# Nanobody substitutions against an Acinetobacter NIPSNAP family protein

The starting design is a 116-residue nanobody (VHH) modelled against a NIPSNAP family protein from Acinetobacter. All structures and outcomes here are computed predictions, untested by experiment.

Target: MIYQLRIYTLKSKEAAQTYLKIWEKHVESLSKFNIKTHAVYLDQATECQVIALVSYEDRSDPNEVTKQYMNSSEFHKDMKGFDFSNFINVEEKILIESSFKLSN

Starting nanobody: EVQLQASGGGLVQAGGSLRLSCAASRSVASFMSLGWYRQAPGKQRELVASIIGFRGTDYPDSVKGRFAISRDNAENTVYLQMNSLKPEDTAVYYCNTEDSYGNEFWGQGTQVTVSS

This is the structural model for those sequences.
Amino acid sequence: MIYQLRIYTLKSKEAAQTYLKIWEKHVESLSKFNIKTHAVYLDQATECQVIALVSYEDRSDPNEVTKQYMNSSEFHKDMKGFDFSNFINVEEKILIESSFKLSN
Amino acid sequence: EVQLQASGGGLVQAGGSLRLSCAASRSVASFMSLGWYRQAPGKQRELVASIIGFRGTDYPDSVKGRFAISRDNAENTVYLQMNSLKPEDTAVYYCNTEDSYGNEFWGQGTQVTVSS
Repeated sequence: MIYQLRIYTLKSKEAAQTYLKIWEKHVESLSKFNIKTHAVYLDQATECQVIALVSYEDRSDPNEVTKQYMNSSEFHKDMKGFDFSNFINVEEKILIESSFKLSN
Repeated sequence: EVQLQASGGGLVQAGGSLRLSCAASRSVASFMSLGWYRQAPGKQRELVASIIGFRGTDYPDSVKGRFAISRDNAENTVYLQMNSLKPEDTAVYYCNTEDSYGNEFWGQGTQVTVSS
């Protein structure tokens, strides 16, 4: 699998909490595009960042699959009523998995 | 209701540049997507630039590297910078927005004419 870290910086704690709740919908809608969600967090220090770990199928193009998702009715339904001016920044990092295995 | 007003079109020689503007009656920062389309006589309207949410821009191969979409939230305006213009870019250009409720809004077109 191809792993990606996504960091969404929102303009307020309230906006971040709202977007965190939207991620409950994203978990299901992303899976319809073969994007698996492994974890979703809110940063503790500011509570203004939503942080998600996702993965894509091998041989997929993460940029193209994410574009298809964001043009989809599933994404539009998830985001219904959300004010997009709440987003300050989005960082995305494709990850190399370590060679060691996590125990148990 | 959202009103969009496109402007900045005109006549330019091949190799030249133009910047189109689209003024919105409300904040452009709140829209889910912003886009520019063009339509040449006898052809279907085609997307030439888009911004989807907080993510990057998207362009068809025919304009990639030559056109750039941007927005100015303070001015409630979306821009299309068009560089290295070709006669094939001659068309009426339209701006479009979509909100998070699925409503689409279209501006009136502005004519761009590129002479050889």

Numbering is sequential along each chain, with no antibody scheme applied. In CDR1, A29 forms a backbone hydrogen bond with target S85, and M32 lies against target F75, H76 and F84. In CDR2, I52 touches target M70, F54 meets target Y8, F84, F87 and V90, and R55 and D58 form salt bridges with target E92 and K67, respectively. In CDR3, S100 and Y101 sit on the target's K80–F82 loop.

Each step modifies the working design, the best one so far. All substitutions are in the nanobody.

## F31I

The F31I mutant is predicted to bind less avidly than the starting design and is dropped. F31, in CDR1, only grazes target F84, yet with isoleucine the complex cannot be modelled with confidence. So light a contact does not explain the result.

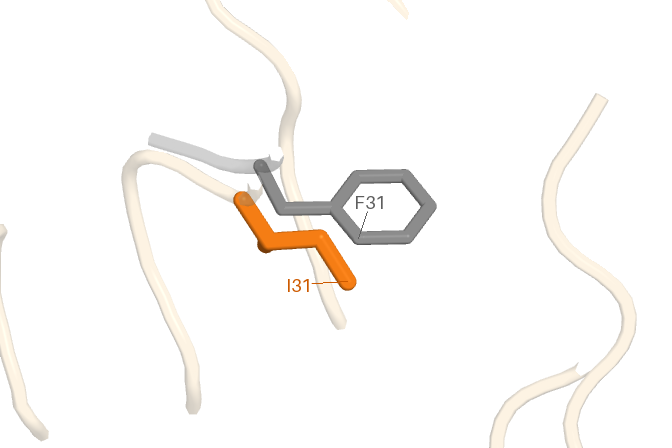
F31I with no target residue near enough to draw; close-ups show the old side chain in gray, the new in orange and target residues in blue. Each close-up shows one of several predicted models, with close polar atoms joined by dashes; some don't hold up in repeat predictions, and the text doesn't count them.

## R55N

In the modelled complex, the R55N variant binds far more favorably and becomes the working design. Arginine lay against target T66 and M70 and paired with E92, whereas asparagine holds no lasting contact.

The gains appear elsewhere. Nanobody S30 forms a backbone hydrogen bond with target F84, and nanobody F54 leaves target Y8 and picks up the strand residues I88 and N89. Removing the long arginine may let the loops settle better, outweighing the salt bridge.

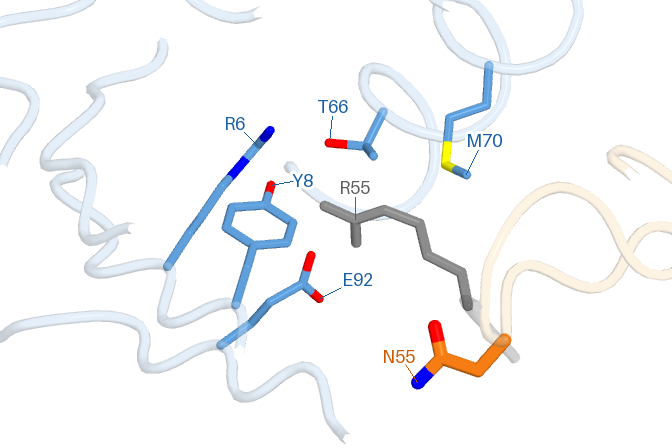
R55N with target R6, Y8, T66, M70 and E92.

## S100T

Versus the working design, S100T is predicted to be a much weaker binder, so serine stays. S100 rests on target K80, G81 and F84 and hydrogen bonds to the backbone of G81 and F82. Threonine yields no reliable binding pose. It keeps the hydroxyl, but its extra methyl may crowd this close fit.

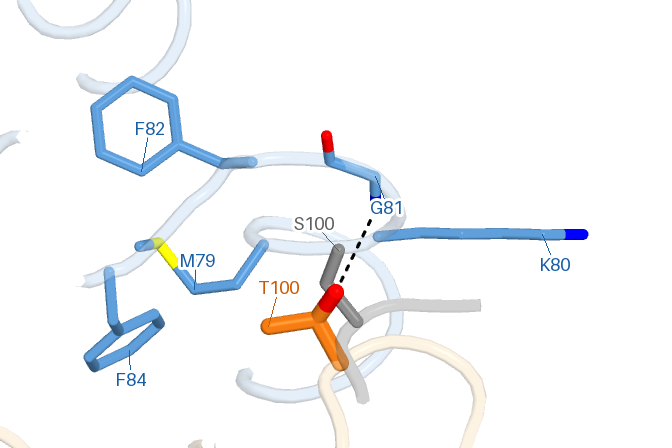
S100T with target M79, K80, G81, F82 and F84.

## G56M

G56M is expected to strengthen binding greatly and is carried forward. Glycine at this CDR2 position had no stable contact, while methionine lies along target T66, K67 and M70. Its flexible, nonpolar chain plausibly covers a helix face that was left open, including the hydrocarbon part of the lysine.

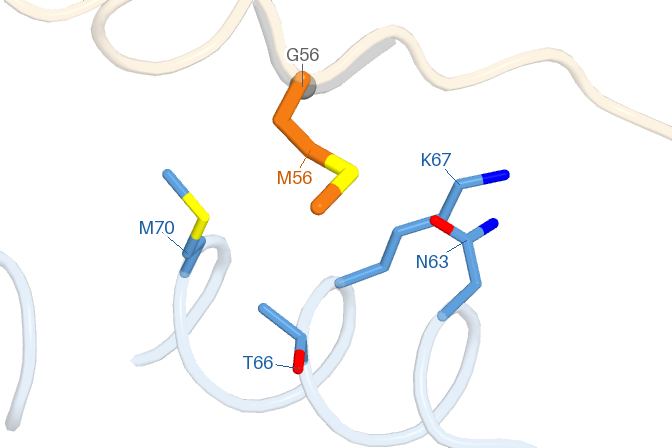
G56M with target N63, T66, K67 and M70.

## G53A

By prediction, the G53A mutant should bind less avidly than the working design, and it is set aside. G53, in CDR2, only brushes target M70 and F84. Alanine presses on target M70 and F75, but nanobody D58 loses a hydrogen bond it now makes to target N71. Even a methyl may shift the loop.

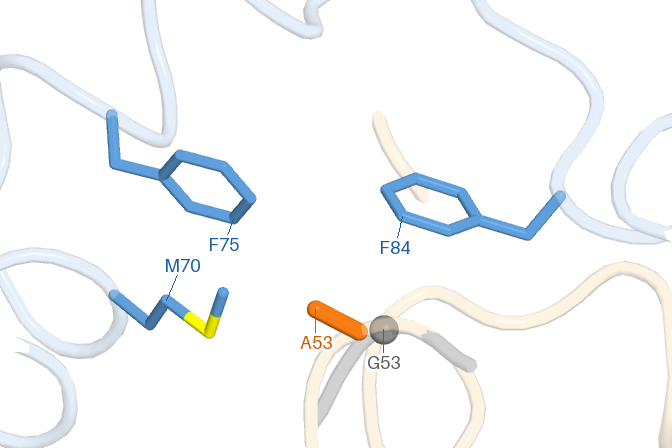
G53A with target M70, F75 and F84.

## G53P

In the model, G53P binds less favorably than the working design and is not kept. Proline contacts target M70, F75 and F84, and nanobody I52 gains target K67 and N71. However, nanobody M32 loses target F75, and nanobody F54 trades target I88 and N89 for Y8. The rigid ring appears to undo part of the arrangement that came with R55N.

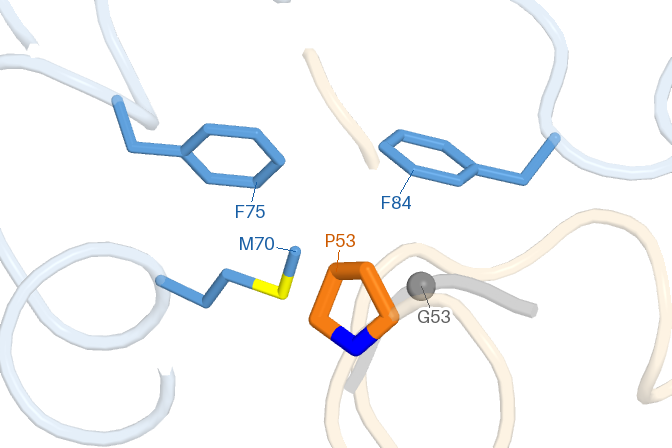
G53P with target M70, F75 and F84.

## I52Y

Against the working design, I52Y is predicted to be by far the weaker binder and is discarded. Tyrosine keeps isoleucine's contact with target M70 and adds K67. Meanwhile nanobody M56 loses target T66 and K67, and nanobody D58 loses its bond to target N71. The bulky ring probably displaces its CDR2 neighbours from the helix.

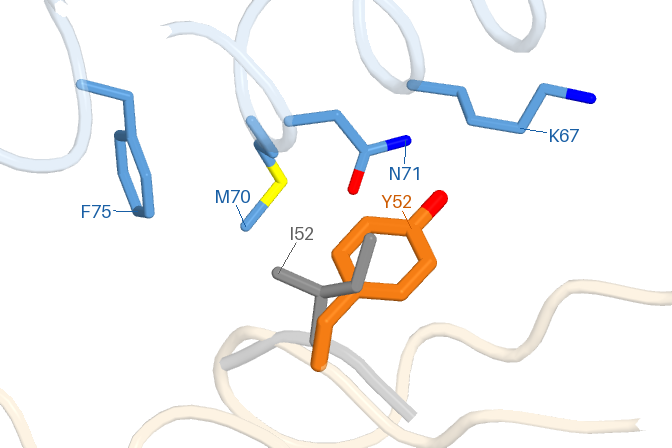
I52Y with target K67, M70, N71 and F75.

## M32T

The prediction is that M32T weakens binding sharply, so it is dropped. Methionine spans target F75, H76 and F84, whereas threonine reaches only F84. Nanobody D58 also lets go of target N71. A short, polar side chain seems unable to fill this aromatic patch.

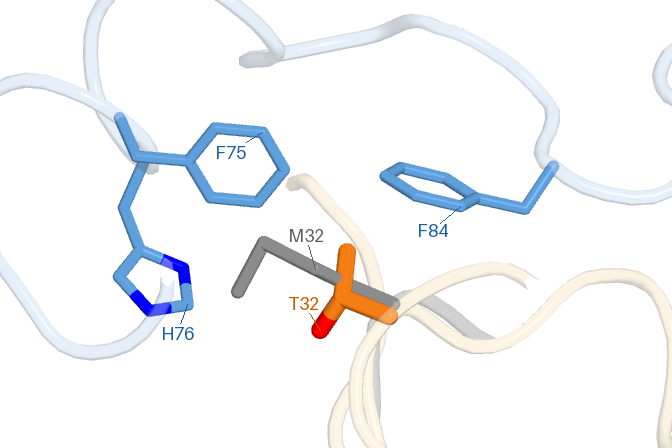
M32T with target F75, H76 and F84.

## F54Y+D58S+Y101D

The F54Y+D58S+Y101D mutant is expected to bind less avidly than the working design, and none of the three is kept. Y54 retains phenylalanine's contacts with target F87 through V90 and adds a hydrogen bond to the I88 backbone. S58 gives up aspartate's salt bridge to target K67 and its bond to N71. D101 only skims target K80 and G81, where tyrosine lay firmly. The losses may outweigh the new bond, but the individual effects cannot be separated.

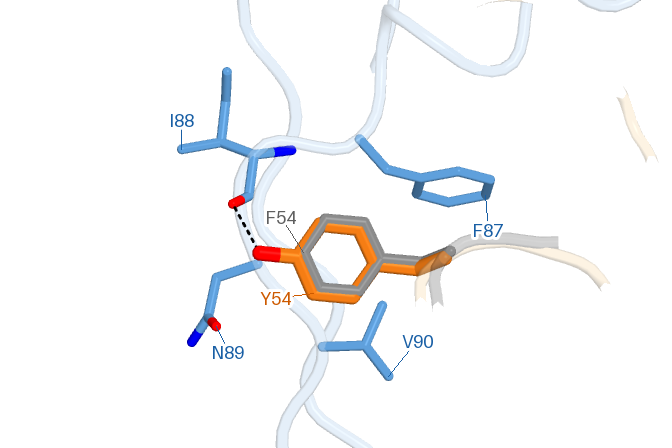
F54Y with target F87, I88, N89 and V90.

## S100N

The modelled S100N variant binds less favorably than the working design and is set aside. Asparagine keeps the hydrogen bonds to target G81 and F82 and lies against both, but loses serine's contacts with K80 and F84.

Nanobody S30, M32 and E98 gain target D83, M79 and H76, respectively, while nanobody M32 loses target F75 and Y101 loses target K80. As with threonine, something larger than serine seems to disturb the fit.

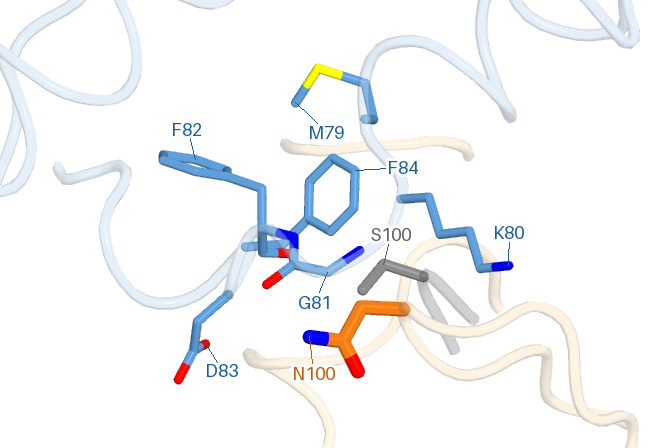
S100N with target M79, K80, G81, F82, D83 and F84.

## G53N

Compared with the working design, G53N is probably the weaker binder in the model, so glycine stays. Asparagine meets target M70 and F75, and nanobody N55 gains a hydrogen bond to the backbone of target V90. As with alanine, the bond from nanobody D58 to target N71 disappears, suggesting a similar loop shift.

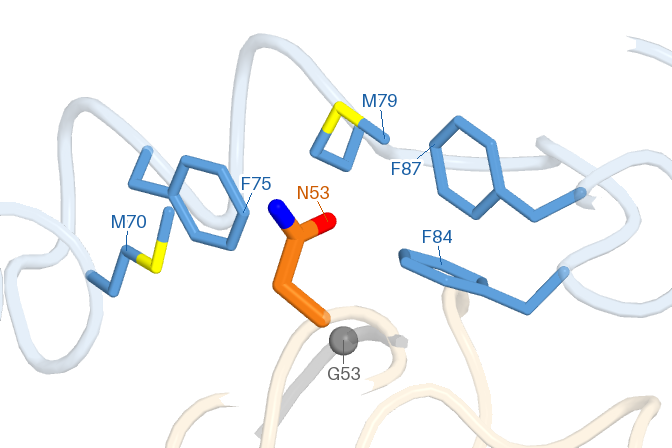
G53N with target M70, F75, M79, F84 and F87.

## G53R

G53R is predicted to weaken binding and is not carried forward. Arginine reaches target M70, F84 and F87 and forms a salt bridge with E92, but nanobody D58 again loses target N71. Alanine, proline, asparagine and arginine all add contacts here and all fare worse, which suggests that the loop needs glycine's small size or backbone freedom.

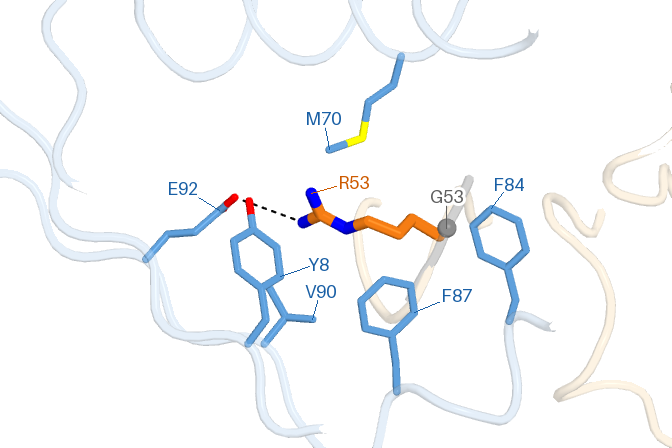
G53R with target Y8, M70, F84, F87, V90 and E92.

## M56E

The M56E mutant is expected to bind less avidly than the working design and is discarded. Glutamate still touches target K67 and M70 but loses T66, and it forms no salt bridge with the lysine. A charged group is probably a poor replacement for methionine's nonpolar surface.

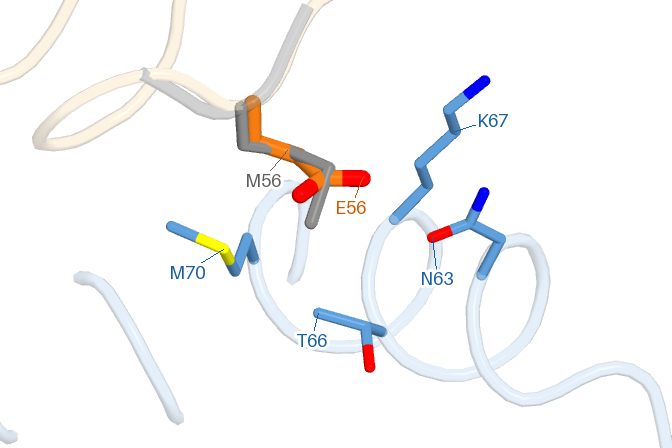
M56E with target N63, T66, K67 and M70.

## M56Y

In the computed complex, M56Y binds less favorably than the working design, so methionine remains. Tyrosine keeps target T66 and M70 but loses K67. A rigid ring may follow the helix less closely than methionine, the only residue tried here that contacts all three.

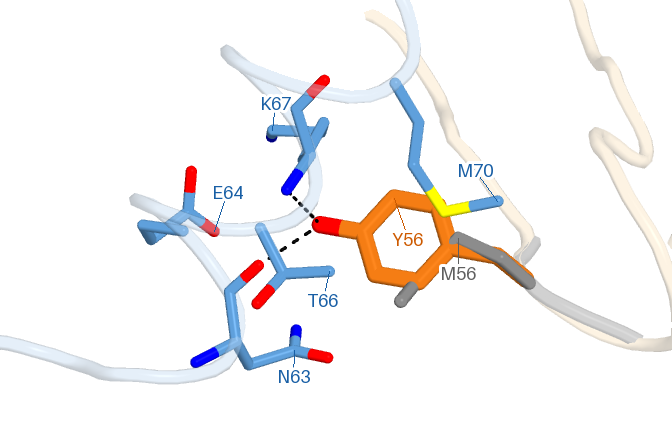
M56Y with target N63, E64, T66, K67 and M70.

## V28I+M32L+L34V

Versus the working design, V28I+M32L+L34V is predicted to be the stronger binder, and all three CDR1 substitutions are kept. Leucine covers target F75, H76 and F84 as methionine did, consistent with a need for a sizeable nonpolar side chain. Positions 28 and 34 make no persistent target contact before or after.

Nanobody S30 gains contact with target D83, and nanobody E98 hydrogen bonds to target H76. Nanobody A29 and S100 lose their packing against target S85 and K80, respectively, and framework K64 comes near the like-charged target K67. The loop may sit better overall, but no single substitution can be credited.

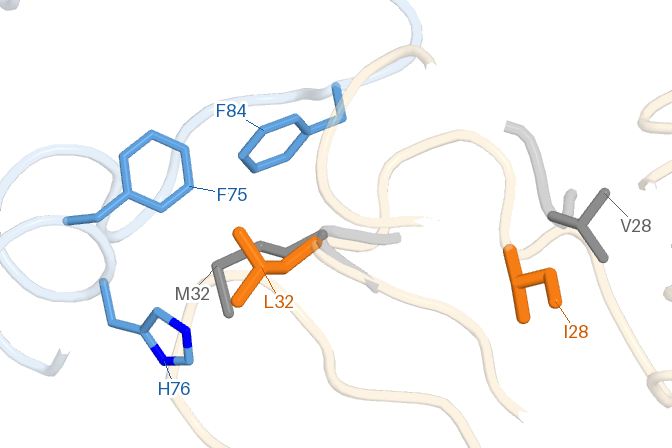
M32L and V28I with target F75, H76 and F84.

## D58G

D58G is expected to weaken binding and is dropped. Aspartate lies against target K67, pairs with its charge and hydrogen bonds to N71, and glycine does none of this. Nanobody K64 also moves away from target K67, but any relief from repulsion apparently fails to compensate.

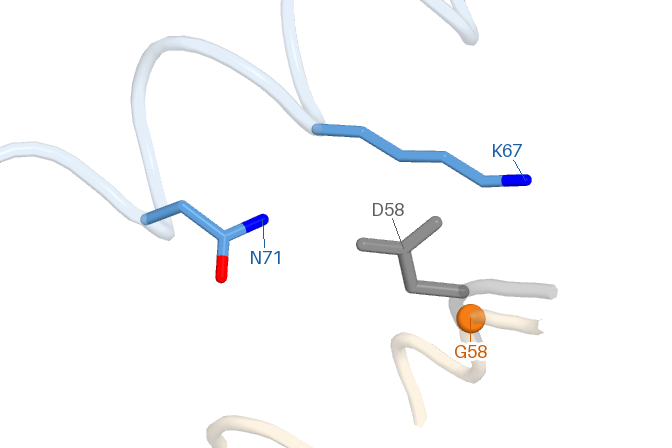
D58G with target K67 and N71.

## N55L

By prediction, the N55L mutant should bind far less avidly than the working design, so asparagine stays. Both side chains merely graze target V90, so direct contacts do not explain the difference. With leucine, nanobody D58 and E98 lose their hydrogen bonds to target N71 and H76. Asparagine may support a CDR2 shape that neither leucine nor arginine does.

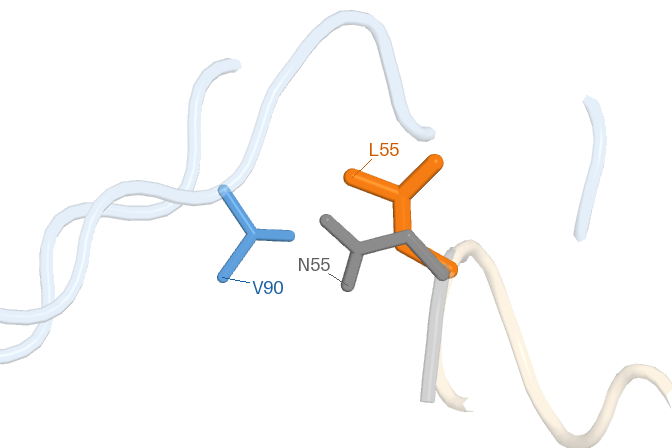
N55L with target V90.

## The final design

The best design carries V28I+M32L+L34V+R55N+G56M. It is predicted to bind far better than the starting design, with a confidently modelled interface.

Final nanobody: EVQLQASGGGLVQAGGSLRLSCAASRSIASFLSVGWYRQAPGKQRELVASIIGFNMTDYPDSVKGRFAISRDNAENTVYLQMNSLKPEDTAVYYCNTEDSYGNEFWGQGTQVTVSS

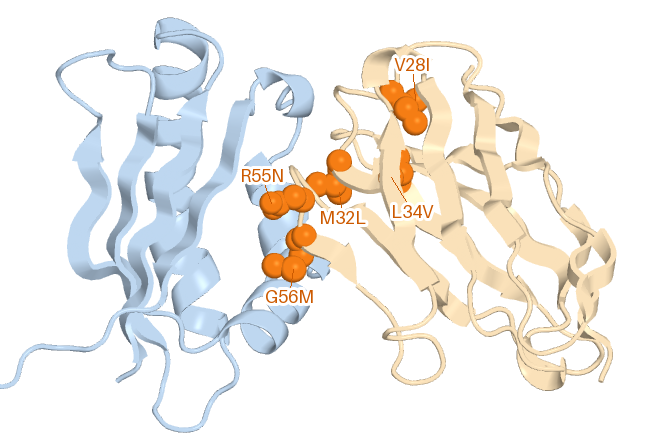
The final complex, with the target in pale blue, the nanobody in pale orange and side chains that differ from the start as orange spheres.

## What this target wants from a binder

Along the target's T66–N71 helix, the predictions favor a compact nonpolar residue at nanobody position 52, flexible methionine at 56, and aspartate at 58 to engage target K67 and N71. The patch formed by target F75, H76 and F84 suits leucine or methionine at 32. Nanobody F54 supplies an aromatic ring against target F87–V90.

Much of the remaining interface involves the target's backbone. Nanobody A29 and S30 bond to target S85 and F84, and the small S100 bonds to target G81 and F82, with nanobody Y101 resting alongside and E98 reaching target H76. The predictions also favor keeping nanobody F31, G53 and N55, although they hardly touch the target.

The models argue against added bulk at 52, 53 and 100, threonine at 32, glutamate or tyrosine at 56, and removing the aspartate at 58. A salt bridge to target E92 is not worth pursuing for its own sake, since arginine makes one from either 53 or 55 and is predicted to bind more weakly in both cases.